The target was an SRPBCC domain-containing protein from Alphaproteobacteria.

Target sequence: MTDTMTDSRVYKVTAITDPETGDVEASAVFDTTSERLFHALTTKEICNWWVRPGVFNTQEWTGDIREGGRWGAAGVGGGQPYQLEGEFLTIDKPRKLTLSWKPVGAPVEPATLICDLEPQVSGVCLTLRHTGLPNAEICEKTRAGWETSLVRLQEIIAAEKS

Starting minibinder sequence: SKAKKLIKDLYYRWMMYLLTQGPPSEDPEEKEKQIKEAEKKEEKFKKEMDEILELLKDDPEEYKKYKKIFKKMLKRFEKFIENFKNQ

Backbone model:
């Protein structure tokens, strides 16, 4: 039936692991401005799109948007709370954002999330690179989460235009 | 270091296991199977923790630190199993 085509044709997201490094790379084009997309990356709006339906959803986000500032997010996955935290490493508004990323209380070196926003003739391409993940299983789960999250953000942005 | 890489891998696998378990099956035989699988998973994590602690034997500060952290991780896992049984 044509209903299944609506999902596949509207929201095209690339989300892959790099077999050499185990890093995750996800990208999508958004019919909006770099400034609008940067806002979605740096405000409580994150609670609307950092999601994987049936698996996890983000319920709280805070951030001190400056290099050296701290960010935090909280939500629920598998019926249990999760908390993430990090530091803004590079802020080149509206083109680039790099932040460290780890579970709160984890006794590990943080991962890194690198966000690049490249304007195009029509829209903006967002590329996320999530590096420093420990193994292939975690990379795949992270890849899947970014895939669903970028689809949700495309849905949000598309809804604004109608 | 080798120990730090193993700790990172273990912590993420332990955390993701806890965060991705659904509710217990309504079928009592399947639920009992799920509980046994979780108990086997806990034993595997305990074994890995012991191996990591052995690697840290010559660094008393790191040994104490991670022994305490692993103890807390295991207590949380045991609480997860208890909650699972009681649903």
């Amino acid at each position: 039936m044509t209903d299944t085509m609506t999902d596949s044709r509207v929201y095209k997201v690339t989300a892959i692991t790099d077999p050499e490094t185990g890093d995750v790379e996800a990208s999508a084009v958004f019919d909006t401005t770099s400034e609008r997309l940067f806002h979605a990356l740096t405000t409580k709006e994150i609670c609307n799109w950092w999601v994987r339906p049936g698996v996890f959803n983000t319920q709280e986000w805070t951030g001190d948007i400056r290099e050296g500032g701290r960010w935090g997010a909280a939500g629920v996955g598998g019926g249990q709370p999760y908390q993430l935290e990090g530091e803004f490493l590079t802020i080149d508004k509206p083109r680039k954002l790099t932040l460290s990323w780890k579970p709160v209380g984890a006794p590990v070196e943080p991962a890194t999330l690198i966000c690049d926003l490249e304007p195009q003739v029509s829209g903006v391409c967002l590329t996320l690179r999530h590096t420093g993940l420990p193994n292939a299983e975690i990379c795949e789960k992270t890849r899947a989460g970014w895939e669903t999250s970028l689809v949700r953000l495309q849905e949000i942005i598309a809804a604004e235009k109608s | 270091s080798k120990a730090k890489k193993l700790i990172k891998d273990l912590y993420y696998r332990w955390m993701m296991y806890l965060l991705t378990q659904g509710p217990p099956s309504e079928d009592p035989e399947e639920k009992e199977k799920q509980i046994k699988e979780a108990e086997k998973k806990e034993e595997k994590f305990k074994k890995e923790m012991d191996e990591i602690l052995e690697l840290l034997k010559d660094d008393p500060e790191e040994y104490k630190k991670y022994k305490k952290i692993f103890k807390k991780m295991l207590k949380r896992f045991e609480k997860f199993i208890e909650n699972f049984k009681n649903q």

All structures and binding effects described here were predicted by computation, and none is an experimental finding.

## Mutant 1: positions 16 and 66

As far as binding the target went, p.Met16Phe/p.Tyr66Ile was predicted to be highly beneficial, and this mutant became the parent. In binder helix 1, Phe16 lay against target Ile138 and Lys141, as methionine had. In helix 3, Ile66 retained tyrosine's contact with target Pro107, which binder Ile7 now also reached. A rigid ring and a compact aliphatic group may have fitted these surfaces better, but their contributions could not be separated.

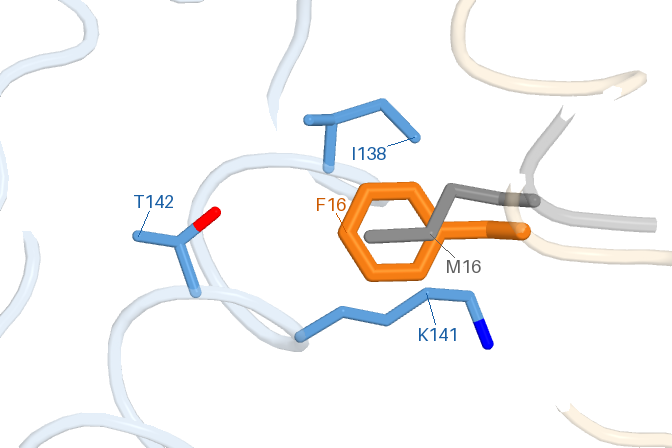
p.Met16Phe beside target Ile138, Lys141 and Thr142, with the old side chain gray, the new one orange and target residues blue. Throughout, dashed lines are the polar contacts of just the one model drawn; a bond that most other predictions lack is treated as absent in the text.

## Mutant 2: position 12

With p.Tyr12Leu, the modelled binder appeared to bind much less avidly. Leucine kept tyrosine's contacts with target Pro103, Pro134 and Ile138 and added Val108. However, binder Lys8 lost its hydrogen bond to the target Gly132 backbone, while binder Tyr11 and Ile66 left target Pro103 and Pro107, respectively. The larger ring probably helped seat its neighbours.

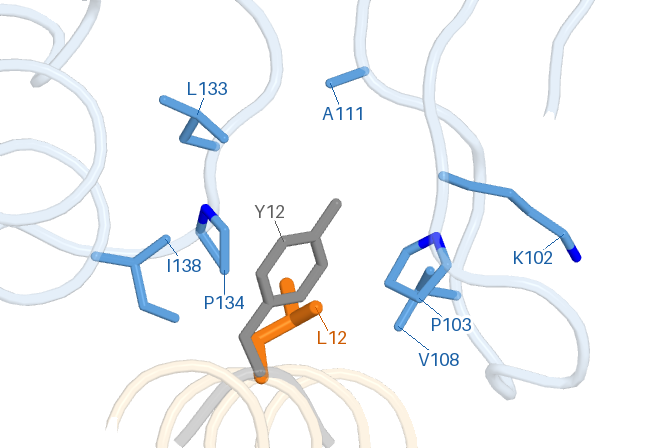
p.Tyr12Leu among target residues including Pro103, Val108, Pro134 and Ile138.

## Mutant 3: position 9

It seemed that p.Asp9Glu left predicted affinity lower. Binder Asp9 had hydrogen-bonded to target Asn135, whereas glutamate only grazed that residue and Pro134. The extra methylene presumably misplaced the carboxylate, and a new hydrogen bond from binder Arg76 to target Gln80 did not compensate.

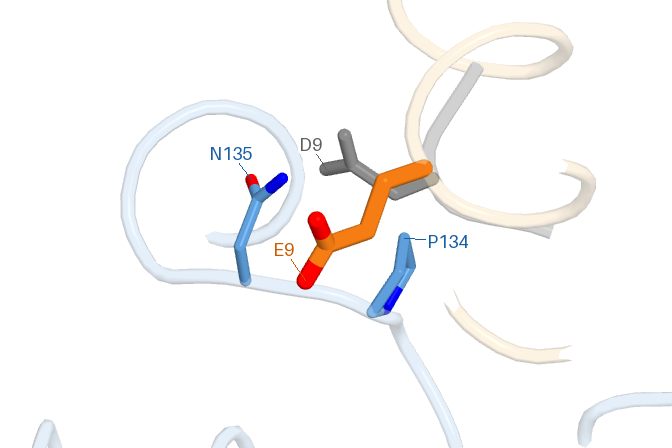
p.Asp9Glu near target Pro134 and Asn135.

## Mutant 4: position 12

For computed binding, p.Tyr12Val was severely detrimental. The mutant could not be placed reliably on the target. Valine, smaller still than leucine, was probably unable to span target Pro103, Pro134 and Ile138 as tyrosine had.

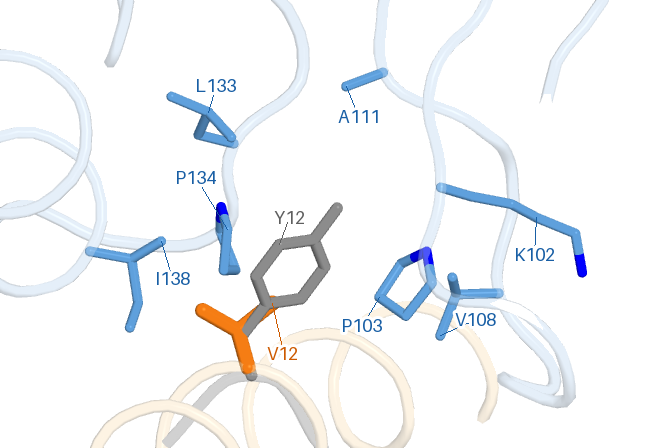
p.Tyr12Val superimposed on the parent's pose, near target Pro103, Pro134 and Ile138.

## Mutant 5: positions 16 and 19

With p.Phe16Trp/p.Leu19Arg, the binder was expected to hold the target far less avidly. Binder Trp16 added target Val55 to the existing Ile138 and Lys141 contacts. Binder Arg19 preserved leucine's packing against target Gly77 and Tyr82 and the main-chain hydrogen bond with Gly78, but lost Gln80. Either excess bulk at 16 or a charge replacing leucine could have been responsible.

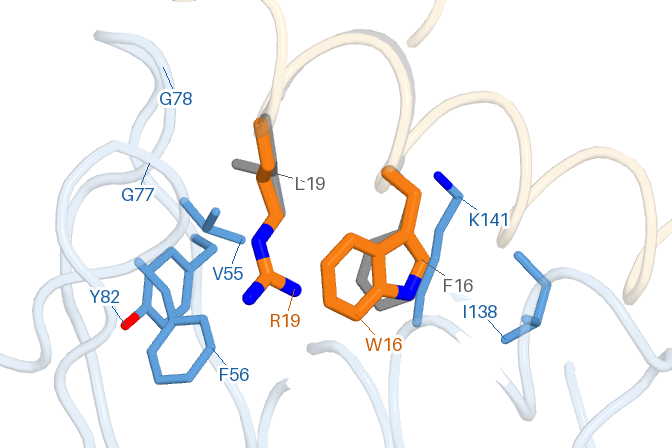
p.Phe16Trp/p.Leu19Arg with target residues including Val55, Gly77, Tyr82, Ile138 and Lys141.

## Mutant 6: positions 69 and 76

The changes p.Ile69Gly/p.Arg76Lys seemed to leave predicted affinity far lower, and no dependable binding mode emerged. In the parent's helix 3, Ile69 had rested on target Pro107 and Arg76 had hydrogen-bonded to the target Pro81 backbone. Glycine removes a packing side chain and tends to destabilise helices, while lysine lacks arginine's guanidinium group, so both may have contributed.

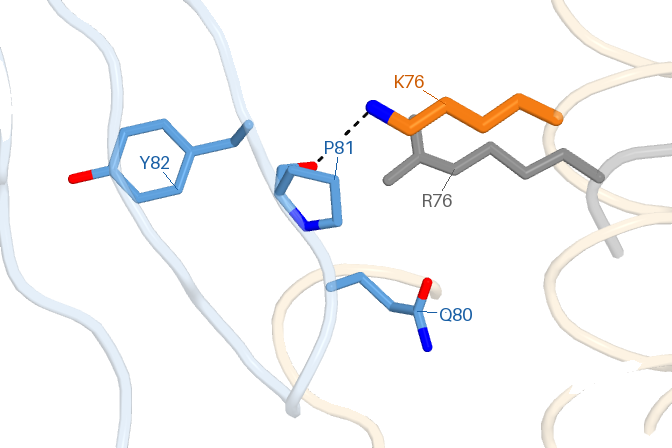
p.Arg76Lys near target Gln80, Pro81 and Tyr82.

## Mutant 7: position 4

In terms of modelled binding, p.Lys4Leu was detrimental. Binder Lys4, early in helix 1, had no stable target contact, and leucine merely brushed target Pro107. Binder Tyr12 and Phe80 gained packing against target Leu133 and Gln80, respectively, so the contacts did not explain the decline.

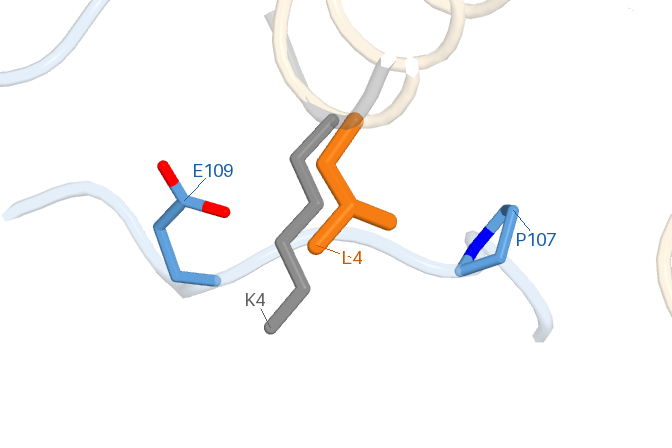
p.Lys4Leu near target Pro107 and Glu109.

## Mutant 8: position 36

With p.Lys36Glu, the binder was predicted to bind much as before, and the change was not kept. Neither side chain at this helix 2 position engaged the target consistently, which probably made the charge reversal tolerable.

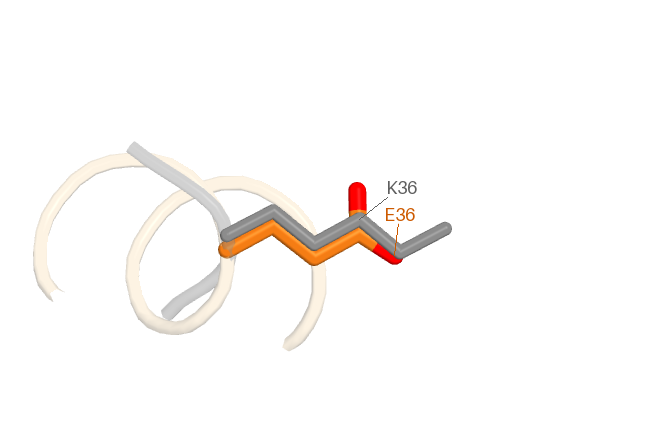
p.Lys36Glu, with no target residue close enough to be drawn.

## Mutant 9: position 15

It appeared that p.Met15Glu left computed affinity much lower. Glutamate still lay against target Pro103, as methionine had, but binder Ile66 lost target Pro107. Pressing a carboxylate onto a nonpolar proline ring probably cost hydration without supplying a polar partner.

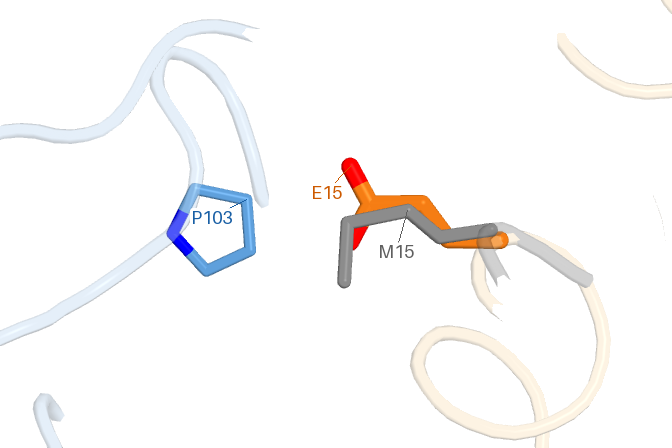
p.Met15Glu beside target Pro103.

## Mutant 10: position 83

As far as predicted binding went, p.Asn83Glu was beneficial, and it was carried into the parent. In binder helix 3, asparagine had made no persistent target contact, and glutamate only skimmed target Gln80, while binder Ile7 lost target Pro107. The contacts offered little explanation, although glutamate's greater helix propensity may have helped.

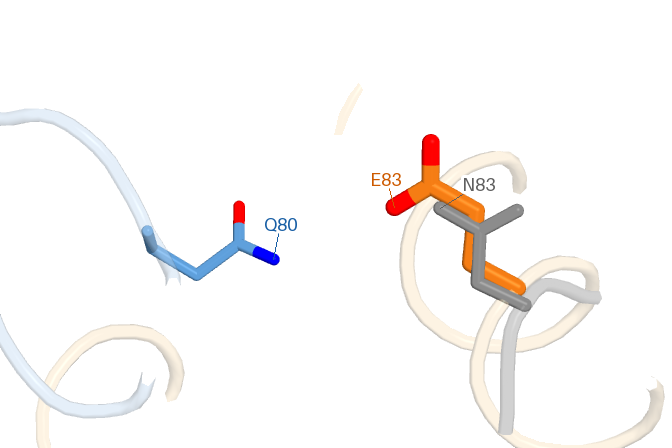
p.Asn83Glu near target Gln80.

## Mutant 11: position 13

With p.Arg13Thr, the modelled binder bound about as avidly as the parent, which was retained. Binder Arg13 had lightly touched target Asn135, Glu137 and Ile138, and threonine kept only marginal contact with Asn135 and Ile138. Arginine's charge apparently gained little from the nearby glutamate.

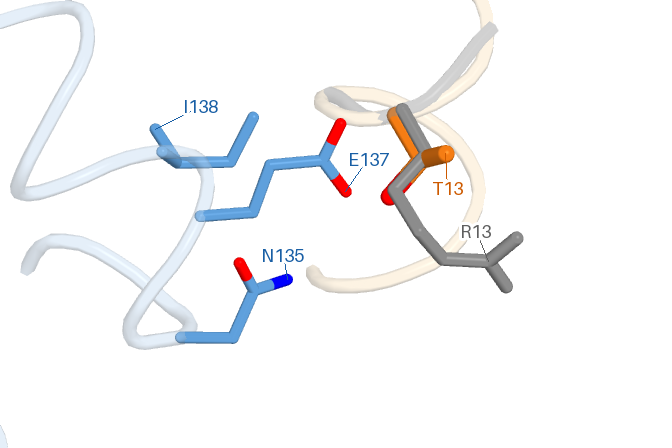
p.Arg13Thr near target Asn135, Glu137 and Ile138.

## Mutant 12: position 15

It seemed that p.Met15Leu left predicted affinity higher, and this mutant became the parent. Leucine maintained methionine's packing against target Pro103, and binder Tyr11 gained contact with target Gly105. Together with the glutamate result, this suggested that the proline favored a nonpolar partner, with the less flexible leucine perhaps fitting more snugly.

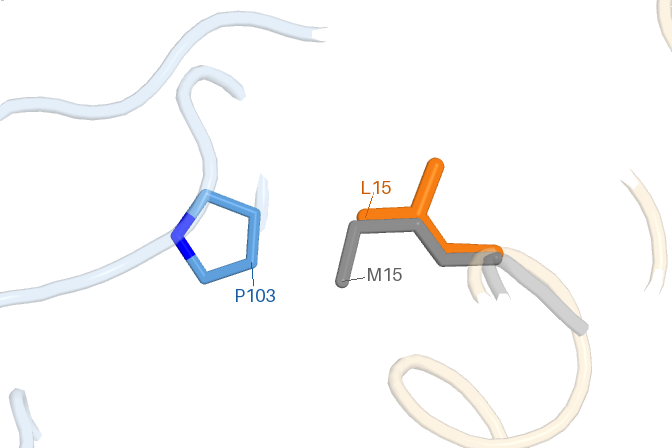
p.Met15Leu beside target Pro103.

## Mutant 13: position 80

For binding, p.Phe80His was computed to be detrimental. Both rings at this position in binder helix 3 made only glancing contact with target Gln80. The interface thus gave no clear reason, though the more polar histidine may have packed less well within the binder.

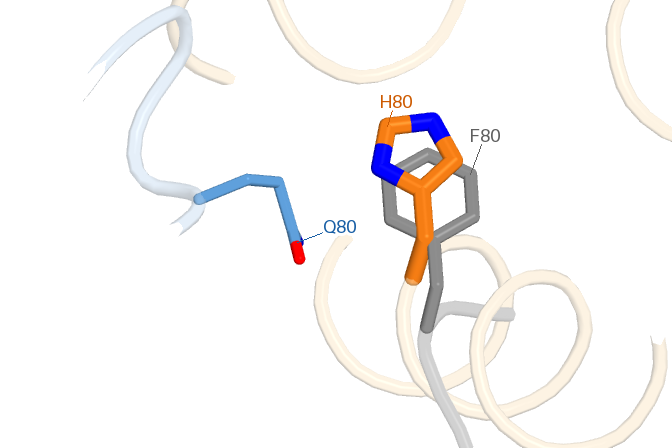
Binder p.Phe80His near target Gln80.

## Mutant 14: position 9

With p.Asp9Thr, the binder was expected to bind less avidly. Like glutamate, threonine forfeited the hydrogen bond to target Asn135 and only brushed it and Pro134. The bond therefore seemed to depend on aspartate's particular combination of reach and carboxylate chemistry.

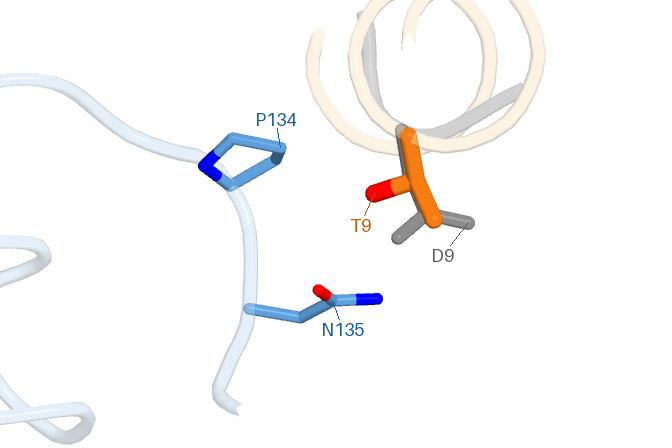
p.Asp9Thr near target Pro134 and Asn135.

## Mutant 15: position 11

The change p.Tyr11Val appeared to leave modelled affinity far lower, with no trustworthy placement on the target. Binder Tyr11 had lain along the target loop at Gly105, Ala106 and Pro107. Valine, short and less suited to a helix, probably could not replace that broad aromatic face.

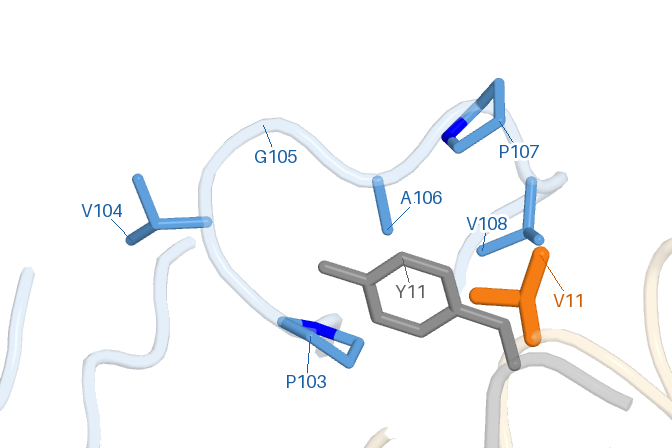
p.Tyr11Val beside the target segment from Pro103 to Val108.

## Mutant 16: positions 13 and 76

As regards predicted binding, p.Arg13Met/p.Arg76Lys was detrimental. Binder Met13 packed against target Glu137 and Ile138, which arginine had only grazed. However, binder Lys76 did not reproduce the hydrogen bond to the target Pro81 backbone, and binder Asp9 lost its bond to target Asn135. These losses plausibly outweighed the added packing, although neither change was tested alone.

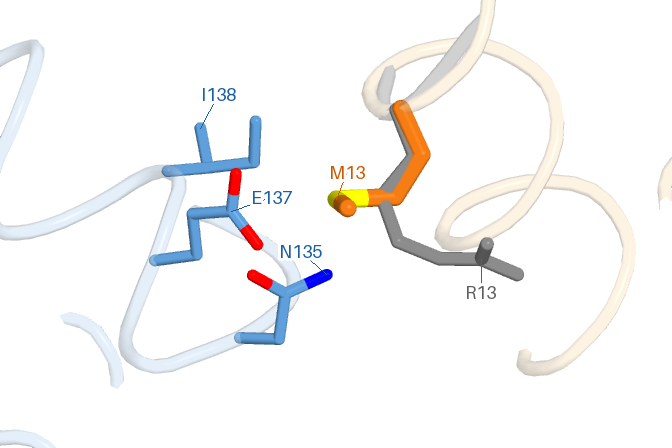
p.Arg13Met near target Asn135, Glu137 and Ile138.

## Mutant 17: position 61

With p.Glu61Lys, computed binding stayed about the same, and the parent was retained. Neither residue at this position in binder helix 3 had lasting contact with the target, consistent with indifference to its charge.

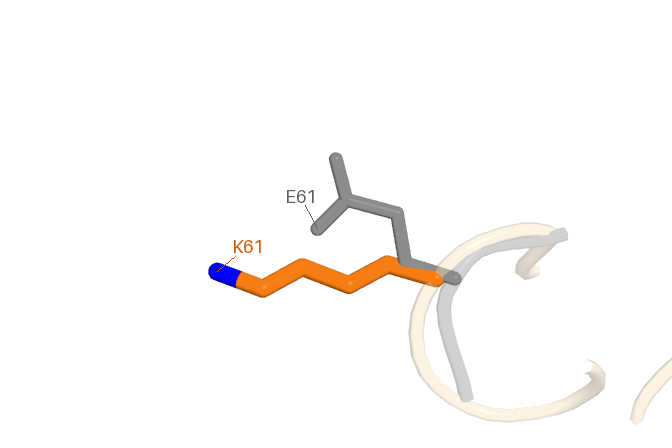
p.Glu61Lys, with no target residue near enough to be shown.

## The final design and the target's preferences

The best design was mutant 12, carrying p.Met15Leu/p.Met16Phe/p.Tyr66Ile/p.Asn83Glu. It had a confidently modelled interface and was predicted to bind far better than the starting design.

Final sequence: SKAKKLIKDLYYRWLFYLLTQGPPSEDPEEKEKQIKEAEKKEEKFKKEMDEILELLKDDPEEYKKIKKIFKKMLKRFEKFIEEFKNQ

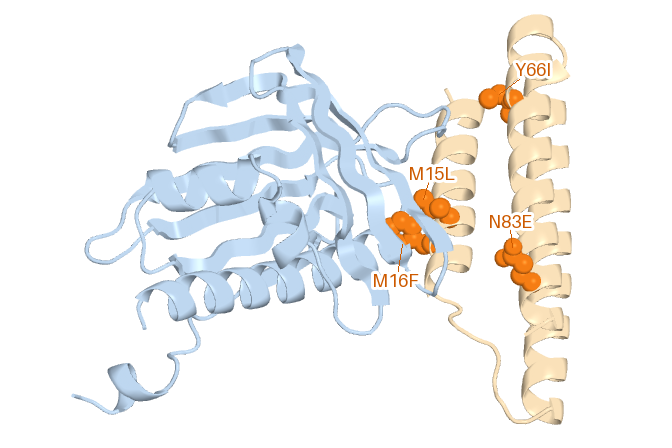
The final complex, with the target pale blue, the binder pale orange and side chains differing from the start as orange spheres.

The predictions favored a largely aromatic and aliphatic face on binder helix 1. Tyr11 covered target Gly105 to Pro107, Tyr12 spanned target Pro103, Leu133, Pro134 and Ile138, and Leu15 met target Pro103. Binder Phe16 lay on target Ile138 and Lys141, and Leu19 on target Gly77, Gln80 and Tyr82. From helix 3, Ile66 and Ile69 both packed against target Pro107. Support for positions 16, 19, 66 and 69 came only from paired changes.

The favored polar contacts were specific: binder Asp9 with target Asn135, binder Arg76 with the target Pro81 backbone, and binder Lys8, never varied, with the target Glu109 and Gly132 backbones. At the binder's margins, glutamate was preferred at 83, lysine at 4 and phenylalanine at 80, while Thr13 and charge reversals at 36 and 61 made little difference. The predictions argued chiefly against trading either tyrosine for a smaller aliphatic residue, placing a carboxylate against target Pro103, or giving up the hydrogen bonds of binder Asp9 and Arg76.